# Designing a minibinder against a RelE/StbE family toxin

The target is an mRNA interferase toxin of the RelE/StbE family, from a type II toxin-antitoxin system.

Target sequence: MKSNIVFENEKLEKSLEKLKNSKTEDKKLYSFLRRAFNDLEENTFCGIQIPKKLIPKDYLQKHNIDNLWKYNLPNAWRLIYTIKNGEVIVLSIILEWMNHKDYEKKFKY

Starting minibinder: SNNFTVNLLEEYSKSDDPVVREVARLMLKYIRRRLTGEGDTPREVRRDQREILRAISKLPPDERKFFLSMKEDVIDILALQ

Computed backbone of the complex, before any changes:
């Protein structure tokens, strides 16, 4: 199922542009995101769907969505998106991307 | 910023579904043991992984697929060490 990439807000678009102009690790993340966007444009279902029962209620409410998907990026990054049928074309709406590095602070016990 | 996978596992560890709860608790225990070095021989690691897989096997198919993906998320997180 082909789709168009849309960002939920301008902050995300600006964050992507900042990565594009960065060095080293941030530029790698930019290349990972571009590959993911290309894959989603060719097939919006190429990620892993989070079963509706398992989607956090606050996430559904905050974003006003009824489905949630993740796309695995290298170096333990995750891209989070939702699929929406537009009037003309299917949209892959980018919600956020995040890494797993900060969870170590939580498990220092 | 918070880790998406860990945040989900913490929420699931409080689930009303006892199978979901157990899978999540086992995955969180796995992460803690690898980060602290507790029980970190190859044999112990494989045993911990098998325990998670057995728990996942009790889930409906769509939930099994999702939690198998989350198991890979956990492995990826730890490989960044």

Every structure and outcome here is a computed prediction, with no experiment to confirm it.

## Design 1: Ile77→Trp

We begin with Ile77→Trp in the binder's fourth helix, and get a poorer predicted binder than the start. Isoleucine rests against the target's His100 and Tyr103, with its backbone hydrogen-bonded to Tyr103. Tryptophan keeps both neighbours and reaches target Ala76, but bonds to the His100 backbone instead, while binder Asn3 loses its own bond there. The bulky ring may disturb more than it adds, so we keep the starting design.

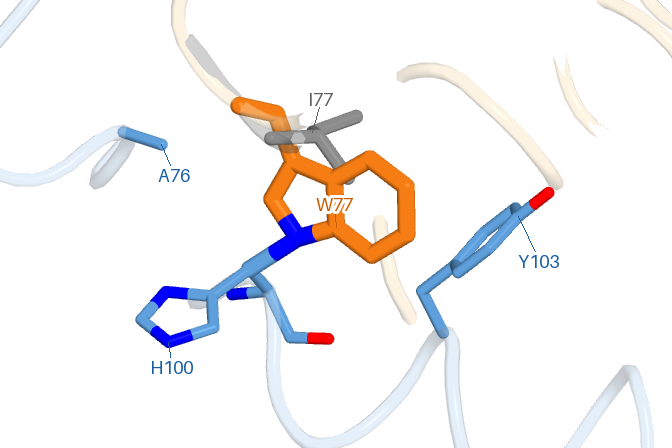
Ile77→Trp, with the old side chain in gray, the new one in orange, and target Ala76, His100 and Tyr103 in blue. Each close-up shows one of several predicted models, with close polar atoms joined by dashes; a bond that most other predictions lack is treated as absent in the text.

## Design 2: Asn3→Ser, Phe4→Trp, Glu11→Tyr, Ile31→Phe

Now take Asn3→Ser, Phe4→Trp, Glu11→Tyr and Ile31→Phe together: predicted binding is stronger. In the binder's first helix, Phe4 sits against the target's hydrophobic Ile50, Ile80 and Met98. Tryptophan keeps those, extends to target Lys70, Arg78 and Phe107, and hydrogen-bonds to Tyr59, something a phenylalanine ring cannot do. Binder Glu11 touches only target Pro56, whereas tyrosine also meets the aromatic Phe107 and Tyr109.

Binder Ser3 makes a backbone-to-backbone bond with target His100, and position 31 gives up target Tyr103 and Phe107. Broader aromatic packing plausibly explains the gain, though we cannot credit any single mutation. All four carry forward as the running best.

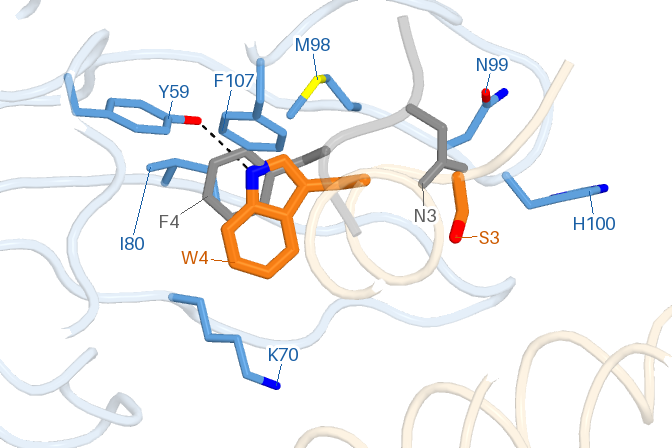
Phe4→Trp and Asn3→Ser among target residues including Tyr59, Ile80, Met98, His100 and Phe107.

## Design 3: Glu63→Tyr

With Glu63→Tyr, in the fourth helix, predicted binding is essentially unchanged. Either side chain lies against the target's Pro51 and Leu54, so the ring finds no new partner. Some contacts drop away elsewhere, including the salt bridge from binder Asp17 to target Lys53, at no evident cost. The running best keeps its glutamate.

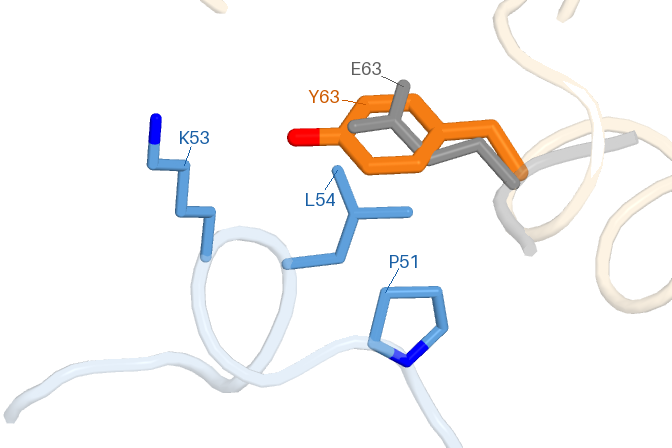
Glu63→Tyr beside target Pro51, Lys53 and Leu54.

## Design 4: Thr5→Gly, Asn7→Ser, Ser69→Asp, Val74→Ile

The combination of Thr5→Gly, Asn7→Ser, Ser69→Asp and Val74→Ile underperforms in silico. Yet look at what it adds: binder Ser7 hydrogen-bonds to target Tyr103, and binder Asp69 forms a salt bridge with target Lys70, where serine had a hydrogen bond. Asp69 also bonds to target Asn72, although binder Asp73 loses that same partner. Neither Gly5 nor Ile74 steadily touches the target. These contacts don't explain the loss; perhaps the flexible glycine loosens the first helix.

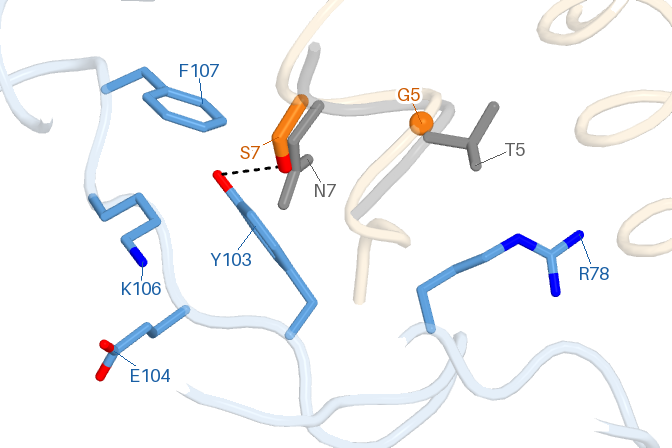
Asn7→Ser and Thr5→Gly near target Arg78, Tyr103 and Phe107.

## Design 5: Val20→Trp, Asp62→Leu, Ser69→Gln, Leu80→Met

Val20→Trp, Asp62→Leu, Ser69→Gln and Leu80→Met bring a large predicted loss. In the running best, Val20 touches target Leu54, Asp62 touches target Pro51, Ser69 bonds to target Lys70, and Leu80 lies against target Asn75 and His100. The variant cannot be placed reliably, so we have no new contacts to read. Crowding at binder positions 20 and 69 is one possibility.

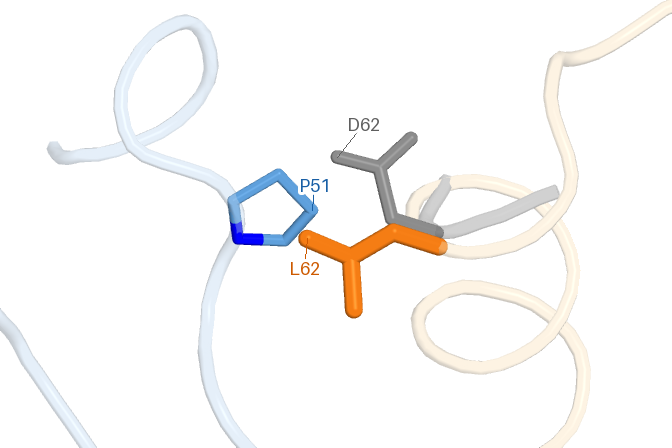
Asp62→Leu, overlaid on the earlier pose, beside target Pro51.

## Design 6: Asp73→Arg

Reverse a charge in the fourth helix, Asp73→Arg, and the design is expected to be a much weaker binder. The aspartate forms salt bridges with the target's Lys70 and Arg78 and a hydrogen bond with its Asn72. With arginine, no dependable binding arrangement emerges. Since this mutation comes alone, we can reasonably infer that this basic patch favors an acid and repels another positive charge.

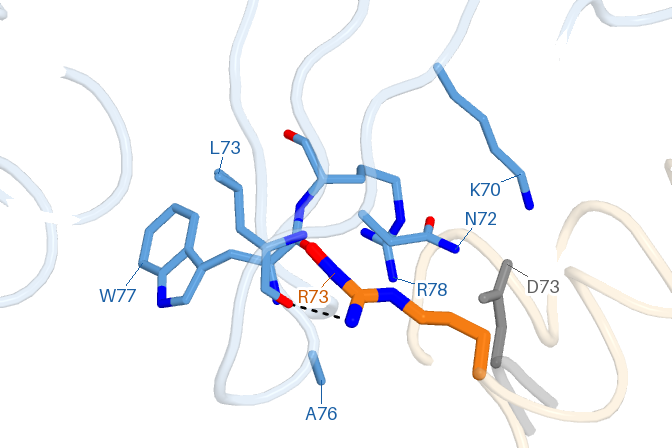
Asp73→Arg with target residues including Lys70, Asn72 and Arg78.

## Design 7: Asp62→Phe

Asp62→Phe, in the same helix, makes a far poorer predicted binder. The aspartate touches target Pro51, but the phenylalanine turns up against target Lys84, Asn85, Gly86, Ile89 and Leu91, with the binder docked differently. An exposed hydrophobic ring may favor a competing surface. Notice that a residue can gain neighbours while the design as a whole suffers.

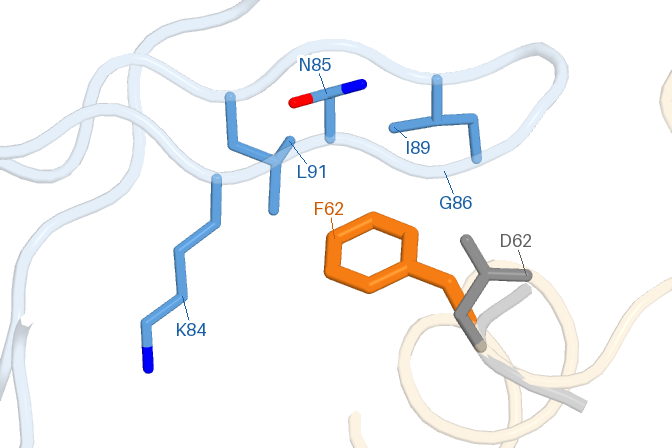
Asp62→Phe, with the old binder overlaid on the new pose, near target Lys84, Asn85, Gly86, Ile89 and Leu91.

## Design 8: Ser1→Thr, Leu8→Lys, Lys14→Tyr, Ser69→Asn

With Ser1→Thr, Leu8→Lys, Lys14→Tyr and Ser69→Asn, predicted binding is far weaker. In the running best, Ser1 only grazes the target, Leu8 nestles against target Pro56 and Phe107, and Lys14 and Ser69 hydrogen-bond to target Tyr109 and Lys70, respectively. The new complex is too uncertain to inspect. A charge in Leu8's nonpolar setting is a plausible culprit, but we cannot separate it from the other mutations.

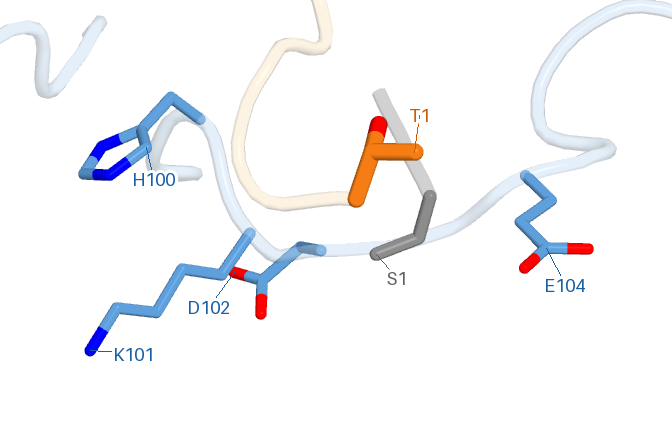
Ser1→Thr, overlaid on the earlier pose, near target His100, Lys101, Asp102 and Glu104.

## Design 9: Ser1→Gln, Asn7→Glu, Tyr11→Glu, Phe67→Trp

Next come Ser1→Gln, Asn7→Glu, Tyr11→Glu and Phe67→Trp, for a predicted loss. Back as glutamate, binder position 11 merely brushes target Pro56 and lets go of Phe107 and Tyr109. Binder position 7 also loses target Phe107, and Gln1 makes no lasting contact. Binder Trp67 meets target Leu54 just as phenylalanine does. The pattern suggests that the first helix's hold on the target's aromatic tail matters.

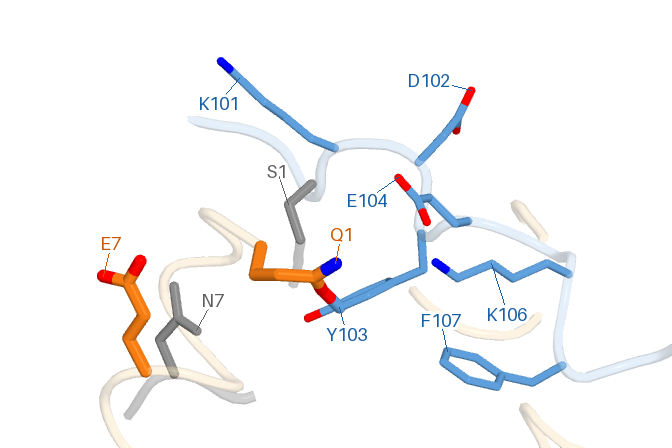
Ser1→Gln and Asn7→Glu near target Lys101, Tyr103, Lys106 and Phe107.

## Design 10: Leu53→Arg

Leu53→Arg, in the binder's third helix, outperforms the running best in silico. Neither side chain has a steady contact with the target. Elsewhere, binder Trp4 trades target Arg78 for Tyr103, and binder Asn7 gains a hydrogen bond to the backbone of target Lys105. The effect seems indirect, and the contacts don't tell us how it arises. We carry Arg53 forward in the new running best.

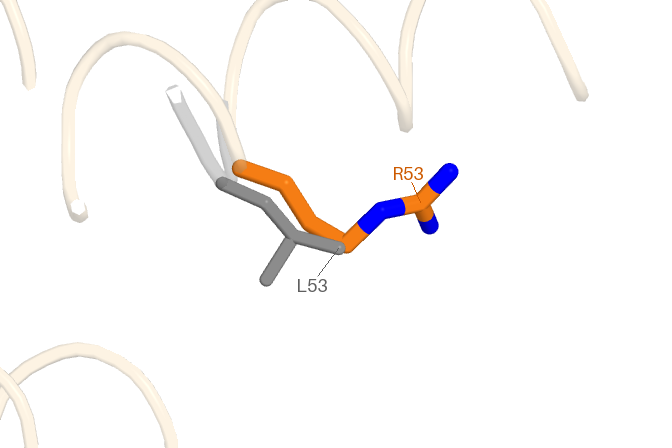
Leu53→Arg, with no target residue near enough to be drawn.

## Design 11: Asn2→Tyr, Tyr11→Trp, Phe66→Leu, Leu80→Ile

Add Asn2→Tyr, Tyr11→Trp, Phe66→Leu and Leu80→Ile, and we have a much poorer predicted binder. These positions span the interface. Binder Asn2 pairs its backbone with that of target Tyr103, and binder Tyr11 lies along target Pro56 and Phe107 through Tyr109. Binder Phe66 covers target Ile50, Pro51 and Leu54, while binder Leu80 meets target Asn75 and His100. The variant finds no convincing placement, perhaps because these sites need a particular shape as well as hydrophobicity.

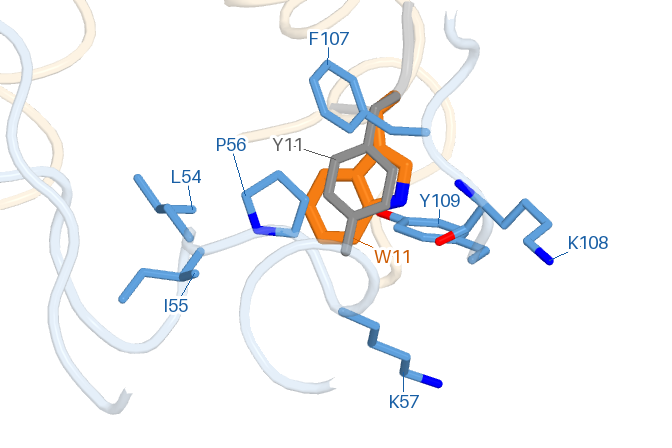
Tyr11→Trp, overlaid on the earlier pose, near target Pro56, Phe107, Lys108 and Tyr109.

## Design 12: Leu8→Tyr, Tyr11→Val, Ser15→Asp, Ser69→Ala

Leu8→Tyr, Tyr11→Val, Ser15→Asp and Ser69→Ala together underperform badly in silico. Binder Leu8 and Tyr11 share the target's Pro56 and Phe107, so enlarging one while shrinking the other may spoil their joint fit. Binder Ser15 only skims target Tyr109, while Ala69 lacks a hydroxyl to bond with target Lys70. Without a trustworthy structure for the variant, we cannot apportion the blame.

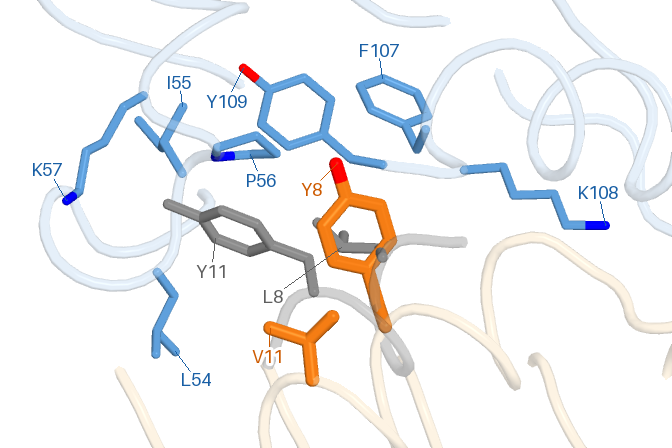
Tyr11→Val and Leu8→Tyr near target Leu54, Pro56, Phe107 and Tyr109.

## Design 13: Asn7→Met, Tyr11→Trp, Glu63→Trp, Asp76→Trp

For Asn7→Met, Tyr11→Trp, Glu63→Trp and Asp76→Trp, the predicted loss is large. In the running best, Asn7 hydrogen-bonds to the target backbone at Tyr103 and Lys105, and Glu63 and Asp76 form salt bridges with target Lys53 and Arg78, respectively. Their replacements are uncharged and largely nonpolar, and position 11 grows bulkier beside target Pro56. The new docking is unresolved, but giving up those polar pairings probably contributes.

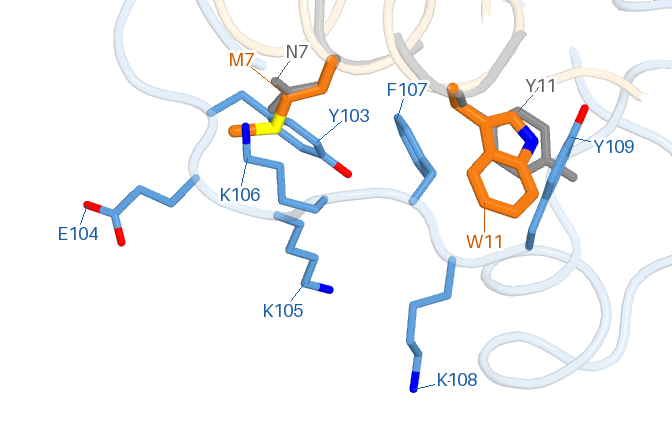
Tyr11→Trp and Asn7→Met, overlaid on the earlier pose, along target Tyr103 through Tyr109.

## Design 14: Asn2→Asp, Trp4→Phe, Tyr11→Lys, Asp40→Asn

The design with Asn2→Asp, Trp4→Phe, Tyr11→Lys and Asp40→Asn is expected to be a weaker binder. It gains salt bridges, from binder Asp2 to target Lys101 and from binder Lys11 to target Asp58. But binder Phe4 retreats to target Ile50, Ile80 and Met98, without the bond to Tyr59, and Lys11 no longer reaches target Phe107 through Tyr109. Binder position 40 stays out of contact. Apparently the new charge pairs cannot make up for the lost aromatic packing.

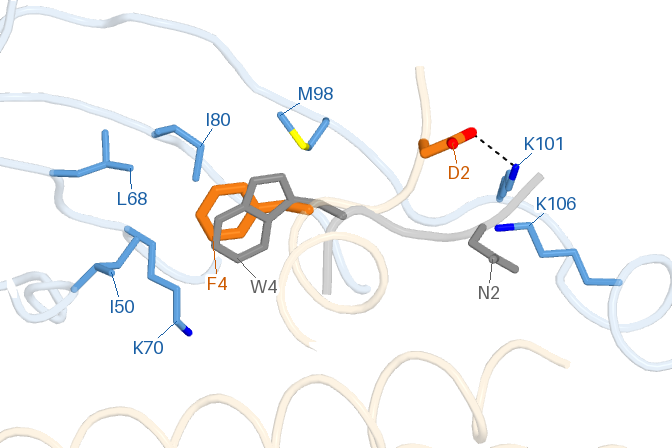
Trp4→Phe and Asn2→Asp near target Ile50, Ile80, Met98 and Lys101.

## Design 15: Glu10→Gln, Tyr11→Val, Lys14→Leu, Phe66→Val

After Glu10→Gln, Tyr11→Val, Lys14→Leu and Phe66→Val, predicted binding is much weaker. Binder position 10 loses the charge that pairs with target Lys106, and position 14 loses the lysine lying against target Tyr109. Valines replace the rings that cover the target around Pro56 and Pro51. We get no reliable view of this complex, but valine is probably too short for those sites, and it is less comfortable in a helix.

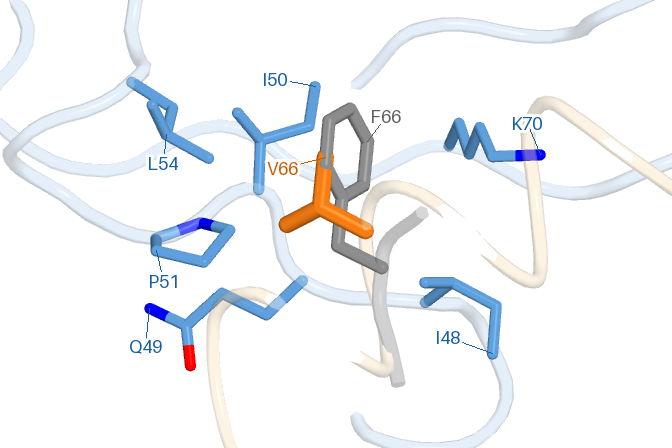
Phe66→Val, overlaid on the earlier pose, near target Ile50, Pro51 and Leu54.

## Design 16: Lys14→Gly, Ser15→Gln, Val20→Thr, Glu63→Gln

Lys14→Gly, Ser15→Gln, Val20→Thr and Glu63→Gln yield a far poorer predicted binder. Binder Lys14 and, faintly, Ser15 touch target Tyr109, and glycine has no side chain to offer there. Binder Thr20 brings a hydroxyl to where valine meets target Leu54, and Gln63 cannot keep the salt bridge to target Lys53. The binder's placement becomes uncertain, possibly because several modest chemical changes add up.

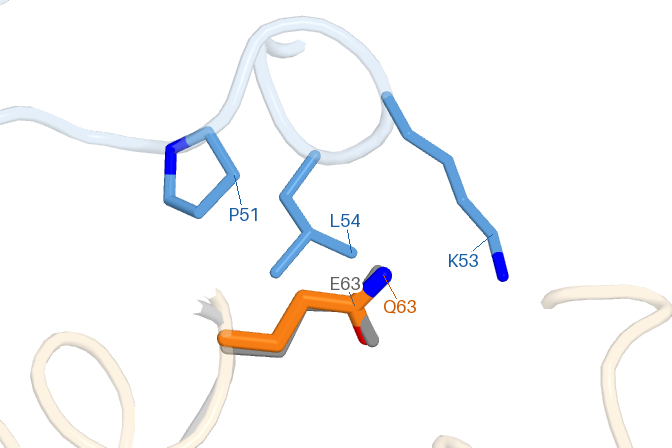
Glu63→Gln, overlaid on the earlier pose, beside target Pro51, Lys53 and Leu54.

## Design 17: Phe66→Tyr

Phe66→Tyr adds a hydroxyl in the fourth helix, and the result is a predicted loss. Both rings cover target Ile50, Pro51 and Leu54. The differences appear elsewhere: binder Trp4 loses its bond to target Tyr59 and its contact with Tyr103, and binder Asn7 loses its bond to the target's Lys105 backbone. Accommodating the hydroxyl may shift how the first helix sits.

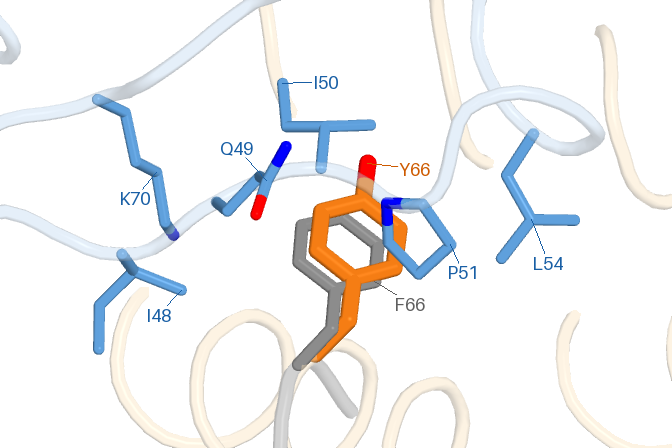
Phe66→Tyr among target Ile48, Gln49, Ile50, Pro51, Leu54 and Lys70.

## Design 18: Tyr12→Asn, Lys14→Ile, Ser15→Tyr, Phe67→Val

With Tyr12→Asn, Lys14→Ile, Ser15→Tyr and Phe67→Val, the design underperforms by a wide margin in silico. Binder Tyr12 and Phe67 both press against target Leu54, and Tyr12 also hydrogen-bonds to its backbone; binder positions 14 and 15 sit by target Tyr109. No credible complex emerges, but removing both rings would plausibly leave Leu54 poorly covered.

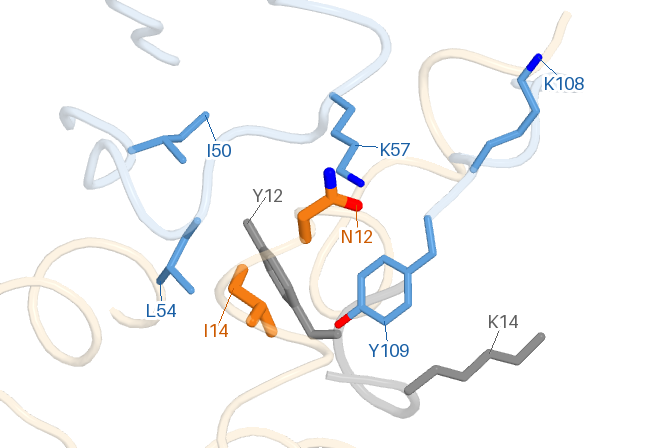
Tyr12→Asn and Lys14→Ile, overlaid on the earlier pose, near target Leu54, Lys57 and Tyr109.

## What this target wants from a binder

The overall best is design 10, a far better predicted binder than the start. It carries Asn3→Ser, Phe4→Trp, Glu11→Tyr, Ile31→Phe and Leu53→Arg.

Final sequence: SNSWTVNLLEYYSKSDDPVVREVARLMLKYFRRRLTGEGDTPREVRRDQREIRRAISKLPPDERKFFLSMKEDVIDILALQ

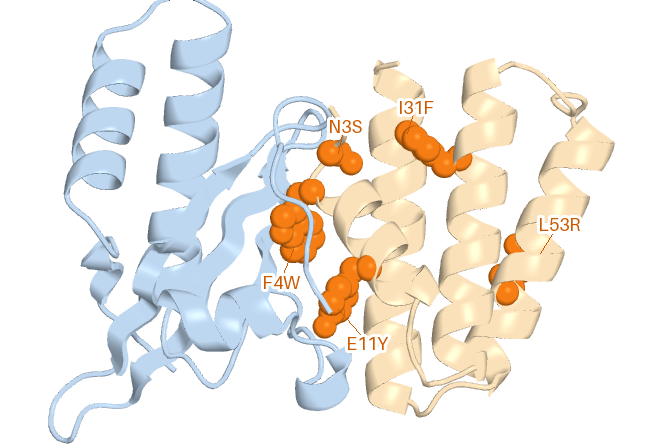
The whole final complex, with the target in pale blue, the binder in pale orange, and side chains that differ from the start as orange spheres.

So what do the predictions favor? On the binder's first helix, they favor tryptophan at position 4, covering target Ile50, Ile80 and Met98 while bonding to Tyr59, and leucine at 8 with tyrosine at 11 against target Pro56 and Phe107. Binder Asn7 supplies hydrogen bonds to the target's backbone. All of this evidence comes from grouped mutations.

Around target Leu54, the favored binder surface is largely nonpolar: Tyr12, Val20, Phe66 and Phe67, with phenylalanine preferred even to tyrosine at 66. Opposite target Lys70 and Arg78, the predictions favor binder Asp73, flanked by Ser69 and Asp76. Binder Glu10, Asp17 and Glu63 pair with other target lysines. Away from the interface, arginine is preferred to leucine at binder position 53, for unclear reasons.

The predictions discourage a positive charge at binder position 73, phenylalanine at 62 and tryptophan at 77. Every design replacing Tyr11 or Ser69 also fares worse, though always alongside other mutations. And since a new contact often comes with a loss somewhere else, judge each mutation across the whole interface.